Designing a minibinder for an AraC effector-binding domain

A glutamate lies on a strand of our target, a charged residue in largely hydrophobic company. The target is an AraC effector-binding domain-containing protein from Lactobacillales, and the binder is a helical protein of 65 residues. All structures and outcomes here are computed, and none has been checked by experiment.

Here is the target: MNIKIIPETKIIYRRRIGAYGMENKNLMEDFKRWLKNNELLNNESIILAIPRDNPQTTNPENCRYDVALIVDSLDTIQQLDIKKGVLKSSKYAIFSVIHTEQAIIQAMQNMLPEIESKGYSFDTQHPMIERYAVKMVENNLCEICIPIL

Here is the starting binder: NFLAYLILILLMMIMAFSDDDDDDDDDDKRFERYIAKAQELMKLNRENGLSDSEIIEEFKKIFFS

Backbone model:
Amino acid sequence: MNIKIIPETKIIYRRRIGAYGMENKNLMEDFKRWLKNNELLNNESIILAIPRDNPQTTNPENCRYDVALIVDSLDTIQQLDIKKGVLKSSKYAIFSVIHTEQAIIQAMQNMLPEIESKGYSFDTQHPMIERYAVKMVENNLCEICIPIL
Amino acid sequence: NFLAYLILILLMMIMAFSDDDDDDDDDDKRFERYIAKAQELMKLNRENGLSDSEIIEEFKKIFFS
């Protein structure tokens, strides 16, 4: 577990609204294809999945899910069929996890206890972020960023 | 309860960035069942106010039944 402030981050993204599920996988796959077709992916690229809404407190049909690419500048993005935005700065507990079912399931049991053992609590005003840096994914690693107070 | 939400998000993480070169229909069906069970767990928690231990026990049923 690594505690960091993630600064305000410029992104391009696509959004699905609806109950979280397999269609969110389709959104990510379509987004990755669009990025490749537009030559926007390289070894330094970082792709995000951002579930914006908690279906515990938001009607599942209204839950927003963003798939995003971090960019250095929004002005250099010439395509018109993509949303541009920023991810607000906040503090995160960052977990590097092997991208396998077993490792992710095992990590579920320990994330909250580890956060609490350091005196932090979950920040409900910011989203959880799944972070996929191309260099890490090449080593079968991914990150879950949990917003904390 | 935050734990039920965390479980759903982590299960989606299993799905979200896979390489599809070996498309095993059984894997997709398994993940669909996991997501459906996680959504049912979130509904139970909304309706009944489950404790963390109750959420963990229901989660284990998803993976160890």

That glutamate is the target's E130, and the binder's first helix lies against it. Each round mutates the best binder so far, which we call the template.

We begin in the binder's second helix, where F31 grazes target M22 and E101. Up, down, or flat: how does F to N at position 31 affect binding? Flat, by prediction, so the template stays. The asparagine rests against M22, and the ring seems to have been adding little.

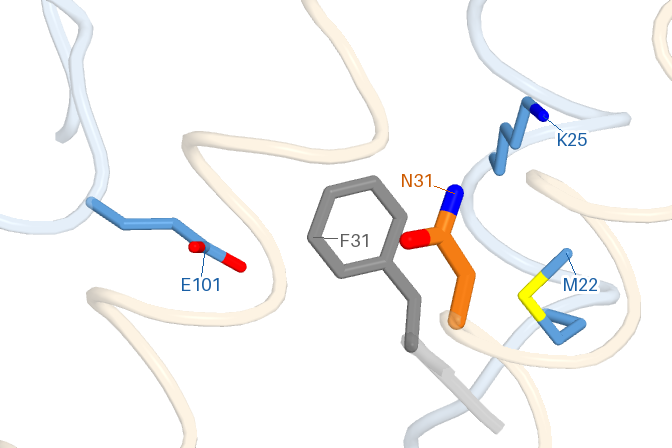
F to N at position 31, with the old side chain gray, the new one orange, and target M22, K25 and E101 blue. Throughout, dashed lines are the polar contacts of just the one model drawn; the text counts only contacts that most of the models share.

Binder L10 touches target I104, M108, M111 and I144, while binder F17, in a loop, meets target M28, K32, I47, H99, Y132 and V137. With L to V at position 10 and F to W at position 17, would binding get stronger? No, predicted binding stays about the same, and neither is kept. Valine loses M111 and tryptophan loses M28, but we cannot separate their effects.

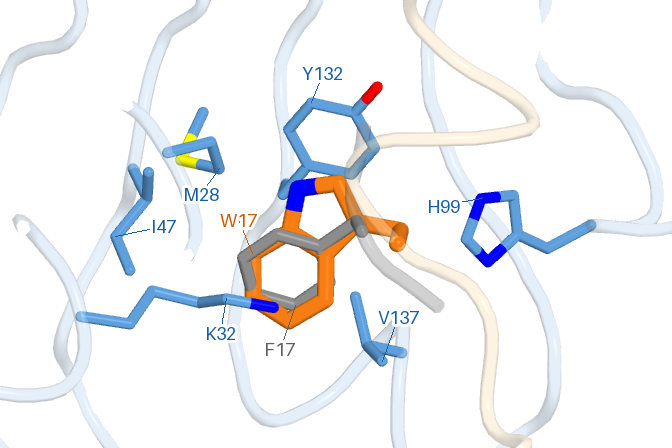
F to W at position 17, among target M28, K32, I47, H99, Y132 and V137.

Is G in place of that same buried leucine, L to G at position 10, harmful or helpful? Neither, the prediction says, and leucine stays. Glycine only brushes target I104 and M108, so this template apparently manages without the leucine's packing.

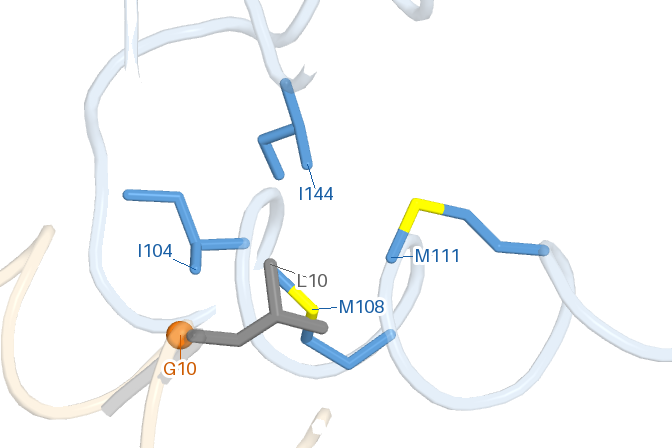
L to G at position 10, with target I104, M108, M111 and I144.

Binder I9 touches target P51, M128 and E130. Binder M13 lies among target I104, E130, Y132 and C142 through I144, its backbone hydrogen-bonded to target H99. Is I to F at position 9, with M to V at position 13, a neutral change? Yes, neutral as modelled, and we keep neither. Phenylalanine adds target I129, while valine retains only E130 and Y132. A gain may be offsetting a loss.

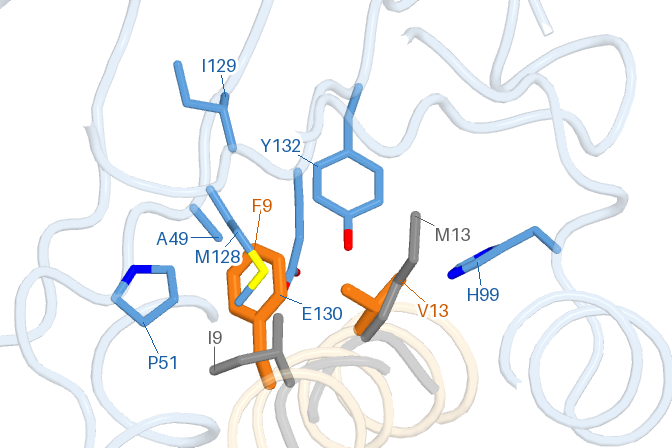
I to F at position 9 and M to V at position 13, near target P51, I129, E130 and Y132.

Binder F2 lies against target L112, F122, M128 and I146. What would you expect F to I at position 2 to do to binding? Strengthen it, the prediction says, and I2 enters the template. Isoleucine keeps L112 and F122, and binder L6 now reaches M128. Perhaps the smaller side chain lets the helix settle better.

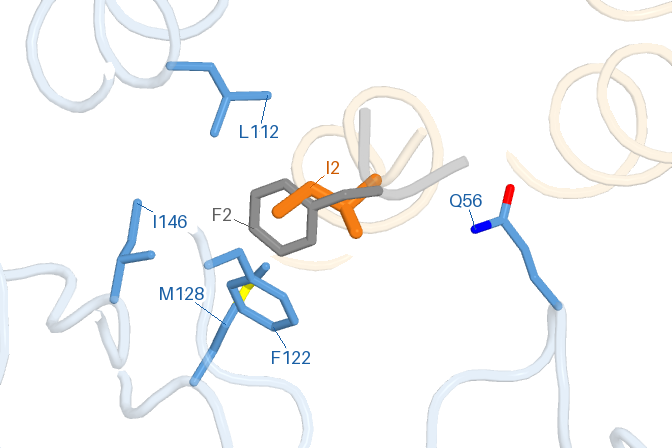
F to I at position 2, beside target L112, F122, M128 and I146.

Binder M12 meets target Y20, N24 and Y65. Does M to Q at position 12 send binding up, send it down, or leave it flat? Down, by prediction, so methionine stays. Glutamine holds only Y65. It is similar in length, but its polar amide probably suits these aromatic neighbours less well.

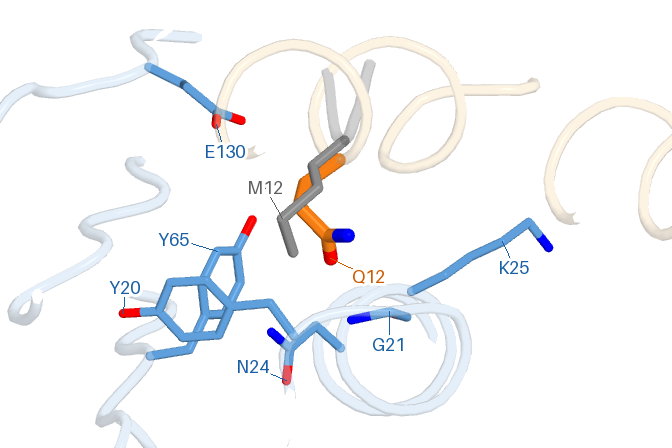
M to Q at position 12, with target Y20, N24 and Y65.

Binder A16 only skims target M28, K32 and Y132, and binder N45 hardly reaches target Q56. If the binder carried A to V at position 16 and N to D at position 45, would it bind more strongly? Yes, it is predicted to, and both join the template. Valine packs against target N24, K25 and M28, and aspartate hydrogen-bonds to Q56. Either or both could account for the gain.

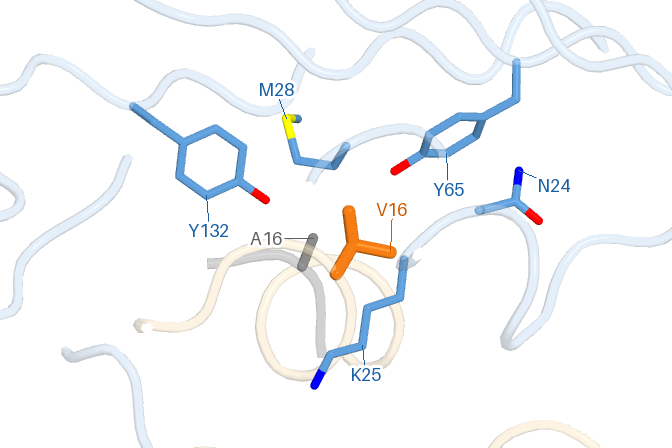
A to V at position 16, facing target N24, K25 and M28.

In the binder's third helix, K60 leans on target M108. Is K to G at position 60 harmful or helpful? Harmful, as computed, so lysine stays. Glycine makes no lasting contact. The likely costs are the lysine's hydrocarbon stem, which can pack against methionine, and some helix stability.

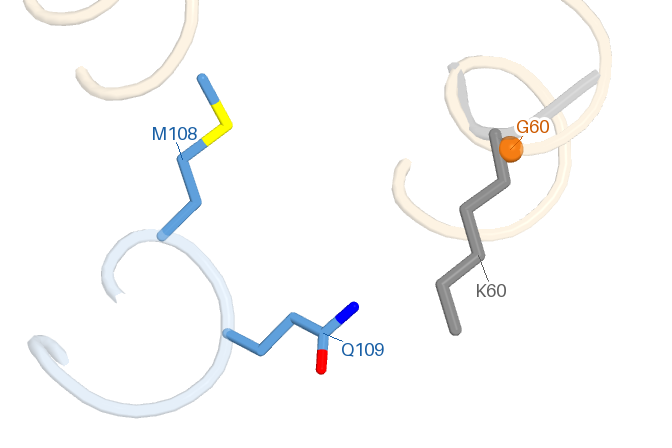
K to G at position 60, near target M108 and Q109.

Binder M13 now touches target V97, E130, Y132 and C142, with backbone hydrogen bonds to target H99, E130 and Y132. Is M to H at position 13 neutral? No, it is predicted to be detrimental, and we drop it. Histidine hydrogen-bonds to E130, but V97 and the backbone bonds are lost, and binder F17 loosens. A rigid polar ring may disturb this spot more than the small valine tried earlier alongside another mutation.

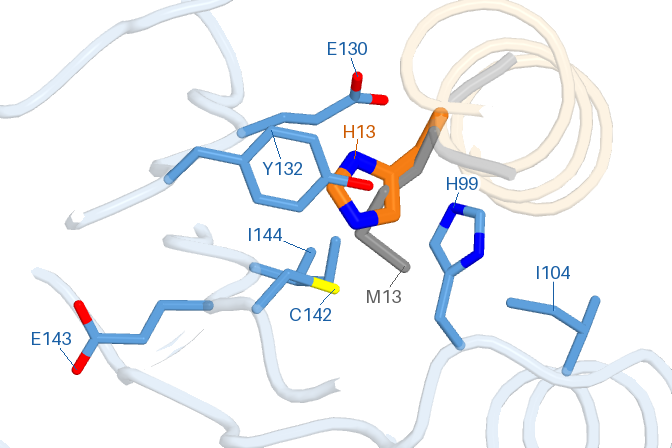
M to H at position 13, among target H99, E130, Y132 and C142.

Binder L6 sits against target L112, M128 and I146. What, if anything, should L to P at position 6 do to binding? Weaken it greatly, in the prediction, so leucine remains. Proline finds no steady partner and the binder shifts on the target. Lacking a backbone amide hydrogen, proline probably distorts the first helix as well as giving up the packing.

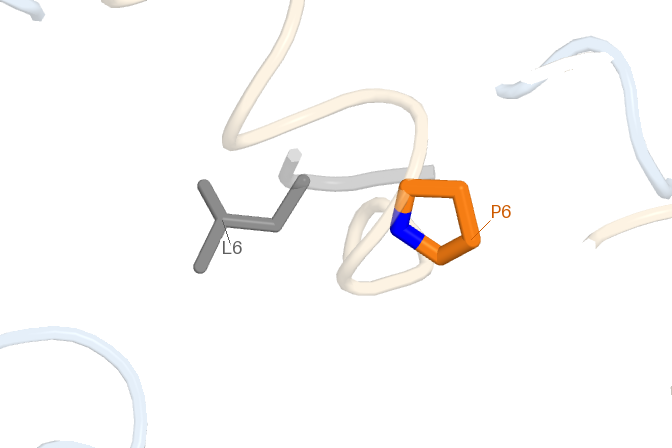
L to P at position 6, with the old binder overlaid on the new pose.

Binder V16 touches target N24, K25 and M28. Up, down, or flat for V to W at position 16? Predicted binding goes down, and valine stays. Tryptophan adds target Y132, but binder M12 loses target G21, and binder M13 loses target V97 and its backbone bond to E130. The large ring seems to crowd its neighbours.

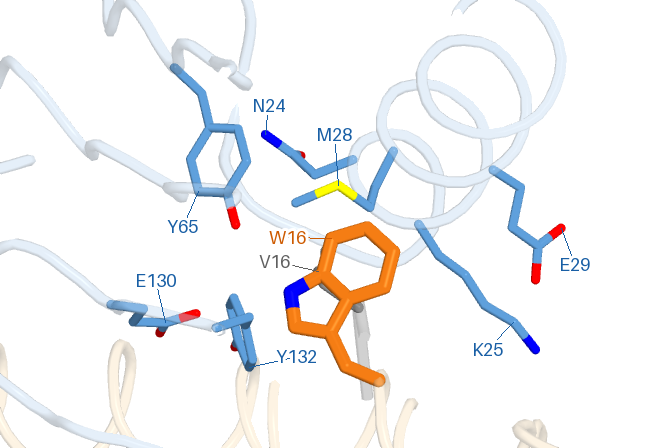
V to W at position 16, with target N24, K25, M28 and Y132.

Binder D45 hydrogen-bonds to target Q56. Would D to L at position 45 make binding stronger? No, it is predicted to become far weaker, so we keep aspartate. Leucine still touches Q56 but cannot bond to its amide, which suggests that a polar partner matters here.

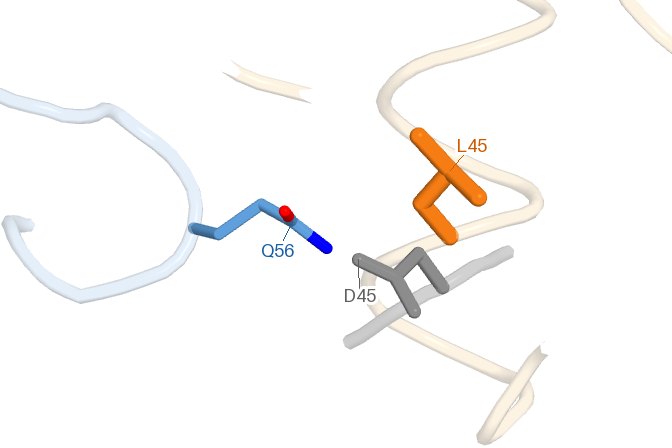
D to L at position 45 beside target Q56, with the old binder overlaid on the new pose.

A turn away, binder M42 covers target P55 and Q56. Is M to Y at position 42 harmful or helpful? Very harmful, by prediction, and the template stands. Tyrosine touches the same residues, so the local contacts do not explain the drop. Binder M13 loses backbone bonds to target E130 and Y132, hinting at a disturbance farther off.

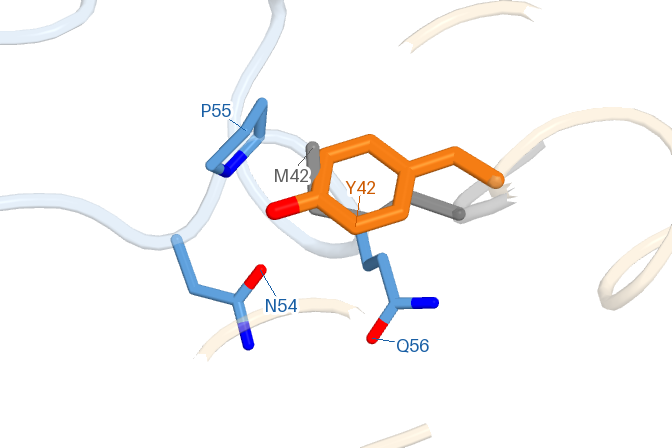
M to Y at position 42, with target N54, P55 and Q56.

Binder D28 touches target M22 and forms a salt bridge with target K25. Is D to P at position 28 neutral for binding? Yes, neutral as computed, and aspartate stays. Proline gives up both contacts. The salt bridge may be worth little because water competes for its charges.

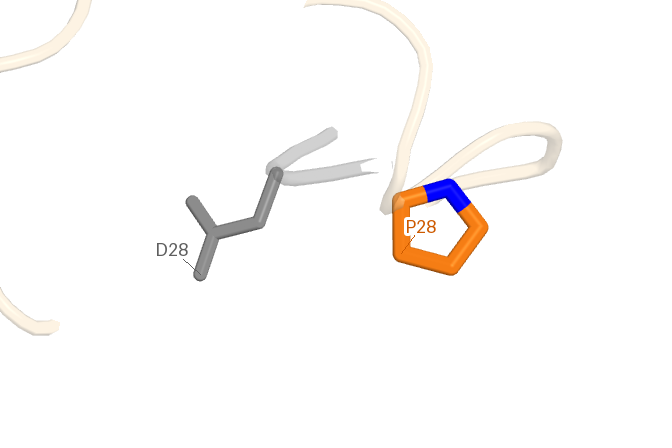
D to P at position 28, with the old binder overlaid on the new pose.

Return to binder L6, against target L112, M128 and I146, and binder L10, now against target I104, A107, M111 and I144. What would you expect from L to E at position 6 with L to F at position 10? Much weaker predicted binding, so both are discarded. The binder shifts, and both new side chains scarcely reach the target. A charge facing a hydrophobic patch is a plausible cause, though the bulkier ring may share the blame.

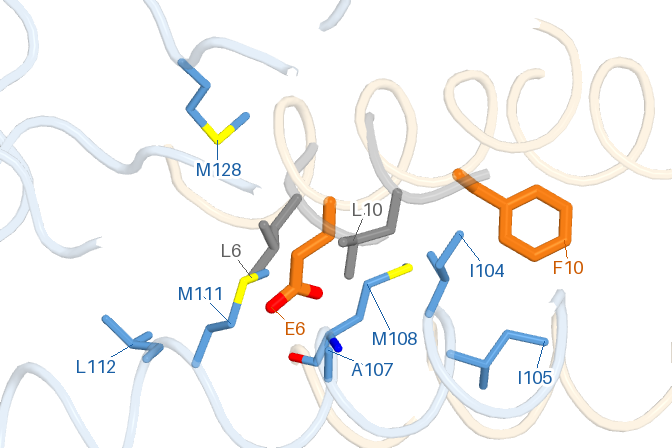
L to E at position 6 and L to F at position 10, near target I104, M108, L112 and M128.

Binder R30 forms a salt bridge with target E101, and binder I56 touches target Q109. Up, down, or flat for R to F at position 30 with I to F at position 56? Down, as modelled, and neither is kept. Each ring retains the old partner, but the charge pairing is gone. That may be the cost, although neither mutation is tested alone.

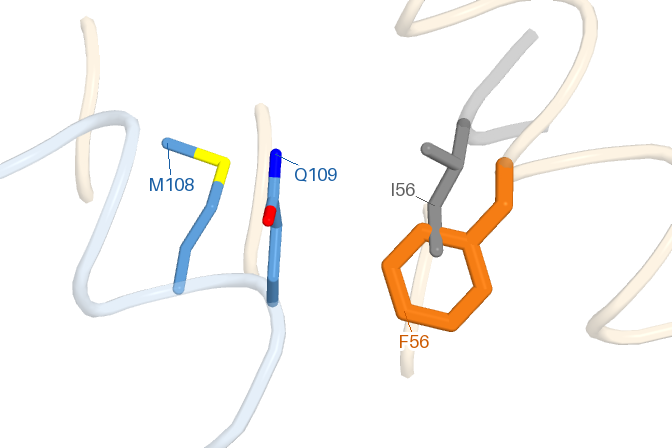
I to F at position 56, beside target M108 and Q109.

Binder F17 nestles among target M28, K32, I47, Y132 and V137, its backbone bonded to target H99. Would F to W at position 17, by itself, strengthen binding? Yes, by prediction, and W17 joins the template. Tryptophan keeps those contacts and also packs against H99, which gains a backbone bond from binder I14. The larger ring probably fills the pocket better. Its earlier flat result came with a second mutation and a different template, either of which could have masked the benefit.

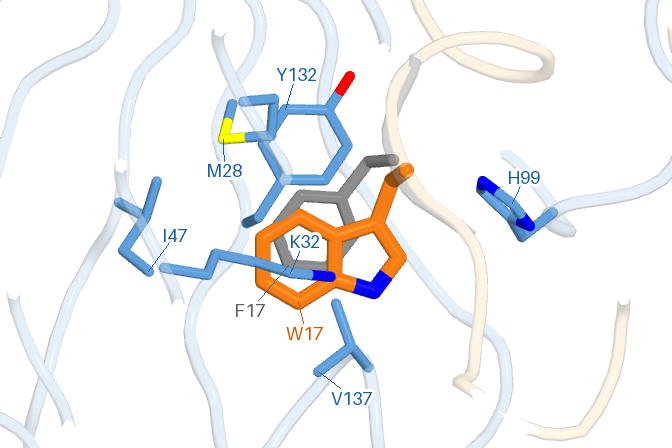
F to W at position 17, with target M28, K32, I47, H99, Y132 and V137.

Binder Q39 hydrogen-bonds to the backbone of target Y20. Is Q to Y at position 39 harmful or helpful? Helpful, the prediction says, and we carry it forward. Tyrosine preserves the bond and adds packing against target P55 and P60. Aromatic rings often sit well on prolines, which may explain the gain.

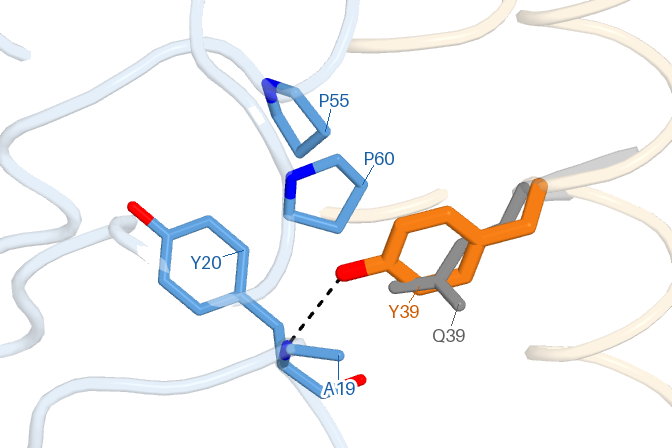
Q to Y at position 39, with target A19, Y20, P55 and P60.

Binder M42 still covers target P55 and Q56, and now makes a backbone hydrogen bond to Q56. Is M to I at position 42 neutral? No, it is detrimental as computed, so methionine stays. Isoleucine keeps the packing but loses the bond. Taken with the tyrosine result, this suggests a need for a flexible, unbranched side chain.

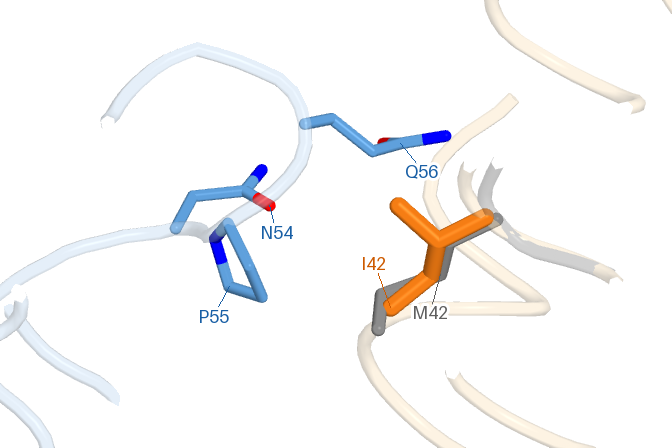
M to I at position 42, with target N54, P55 and Q56.

The best design therefore carries I2, V16, W17, Y39 and D45. It is predicted to bind far better than the start, with a confidently modelled interface.

Here is its sequence: NILAYLILILLMMIMVWSDDDDDDDDDDKRFERYIAKAYELMKLDRENGLSDSEIIEEFKKIFFS

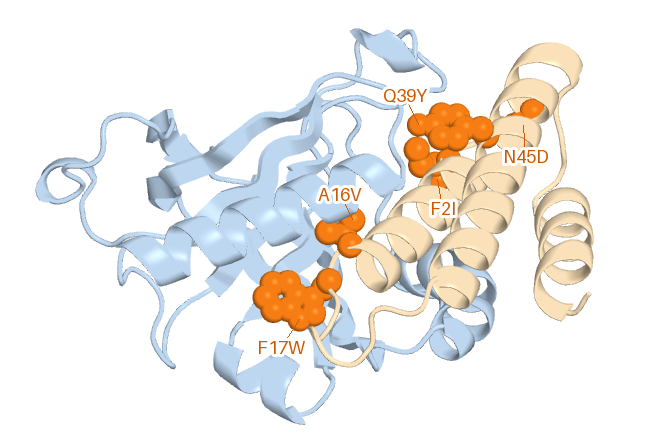
The final complex, with the target pale blue, the binder pale orange, and side chains that differ from the start as orange spheres.

So what does this target want from a binder? Along the first helix, the predictions favor hydrophobic side chains of moderate size: isoleucine at position 2 and leucine at 6 against target L112, methionine at 12 by target Y20 and Y65, methionine at 13 over target E130 and Y132, and valine at 16 by target M28. In the loop that follows, they favor tryptophan at 17 beside target H99.

On the second helix, they favor tyrosine at 39, methionine at 42 and a hydrogen-bonding aspartate at 45, gathered around target P55 and Q56. On the third, they prefer lysine to glycine at 60. Binder positions 10, 28 and 31 each tolerate the single mutation tried there, so a contact alone does not show that a residue matters.

The predictions argue against proline at binder position 6, polar replacements for the methionines at 12 and 13, a large ring at 16, a ring or branch at 42, and leucine at 45. Less certainly, since those mutations come in pairs, they also discourage adding a charge at 6 or giving up the salt bridge at 30.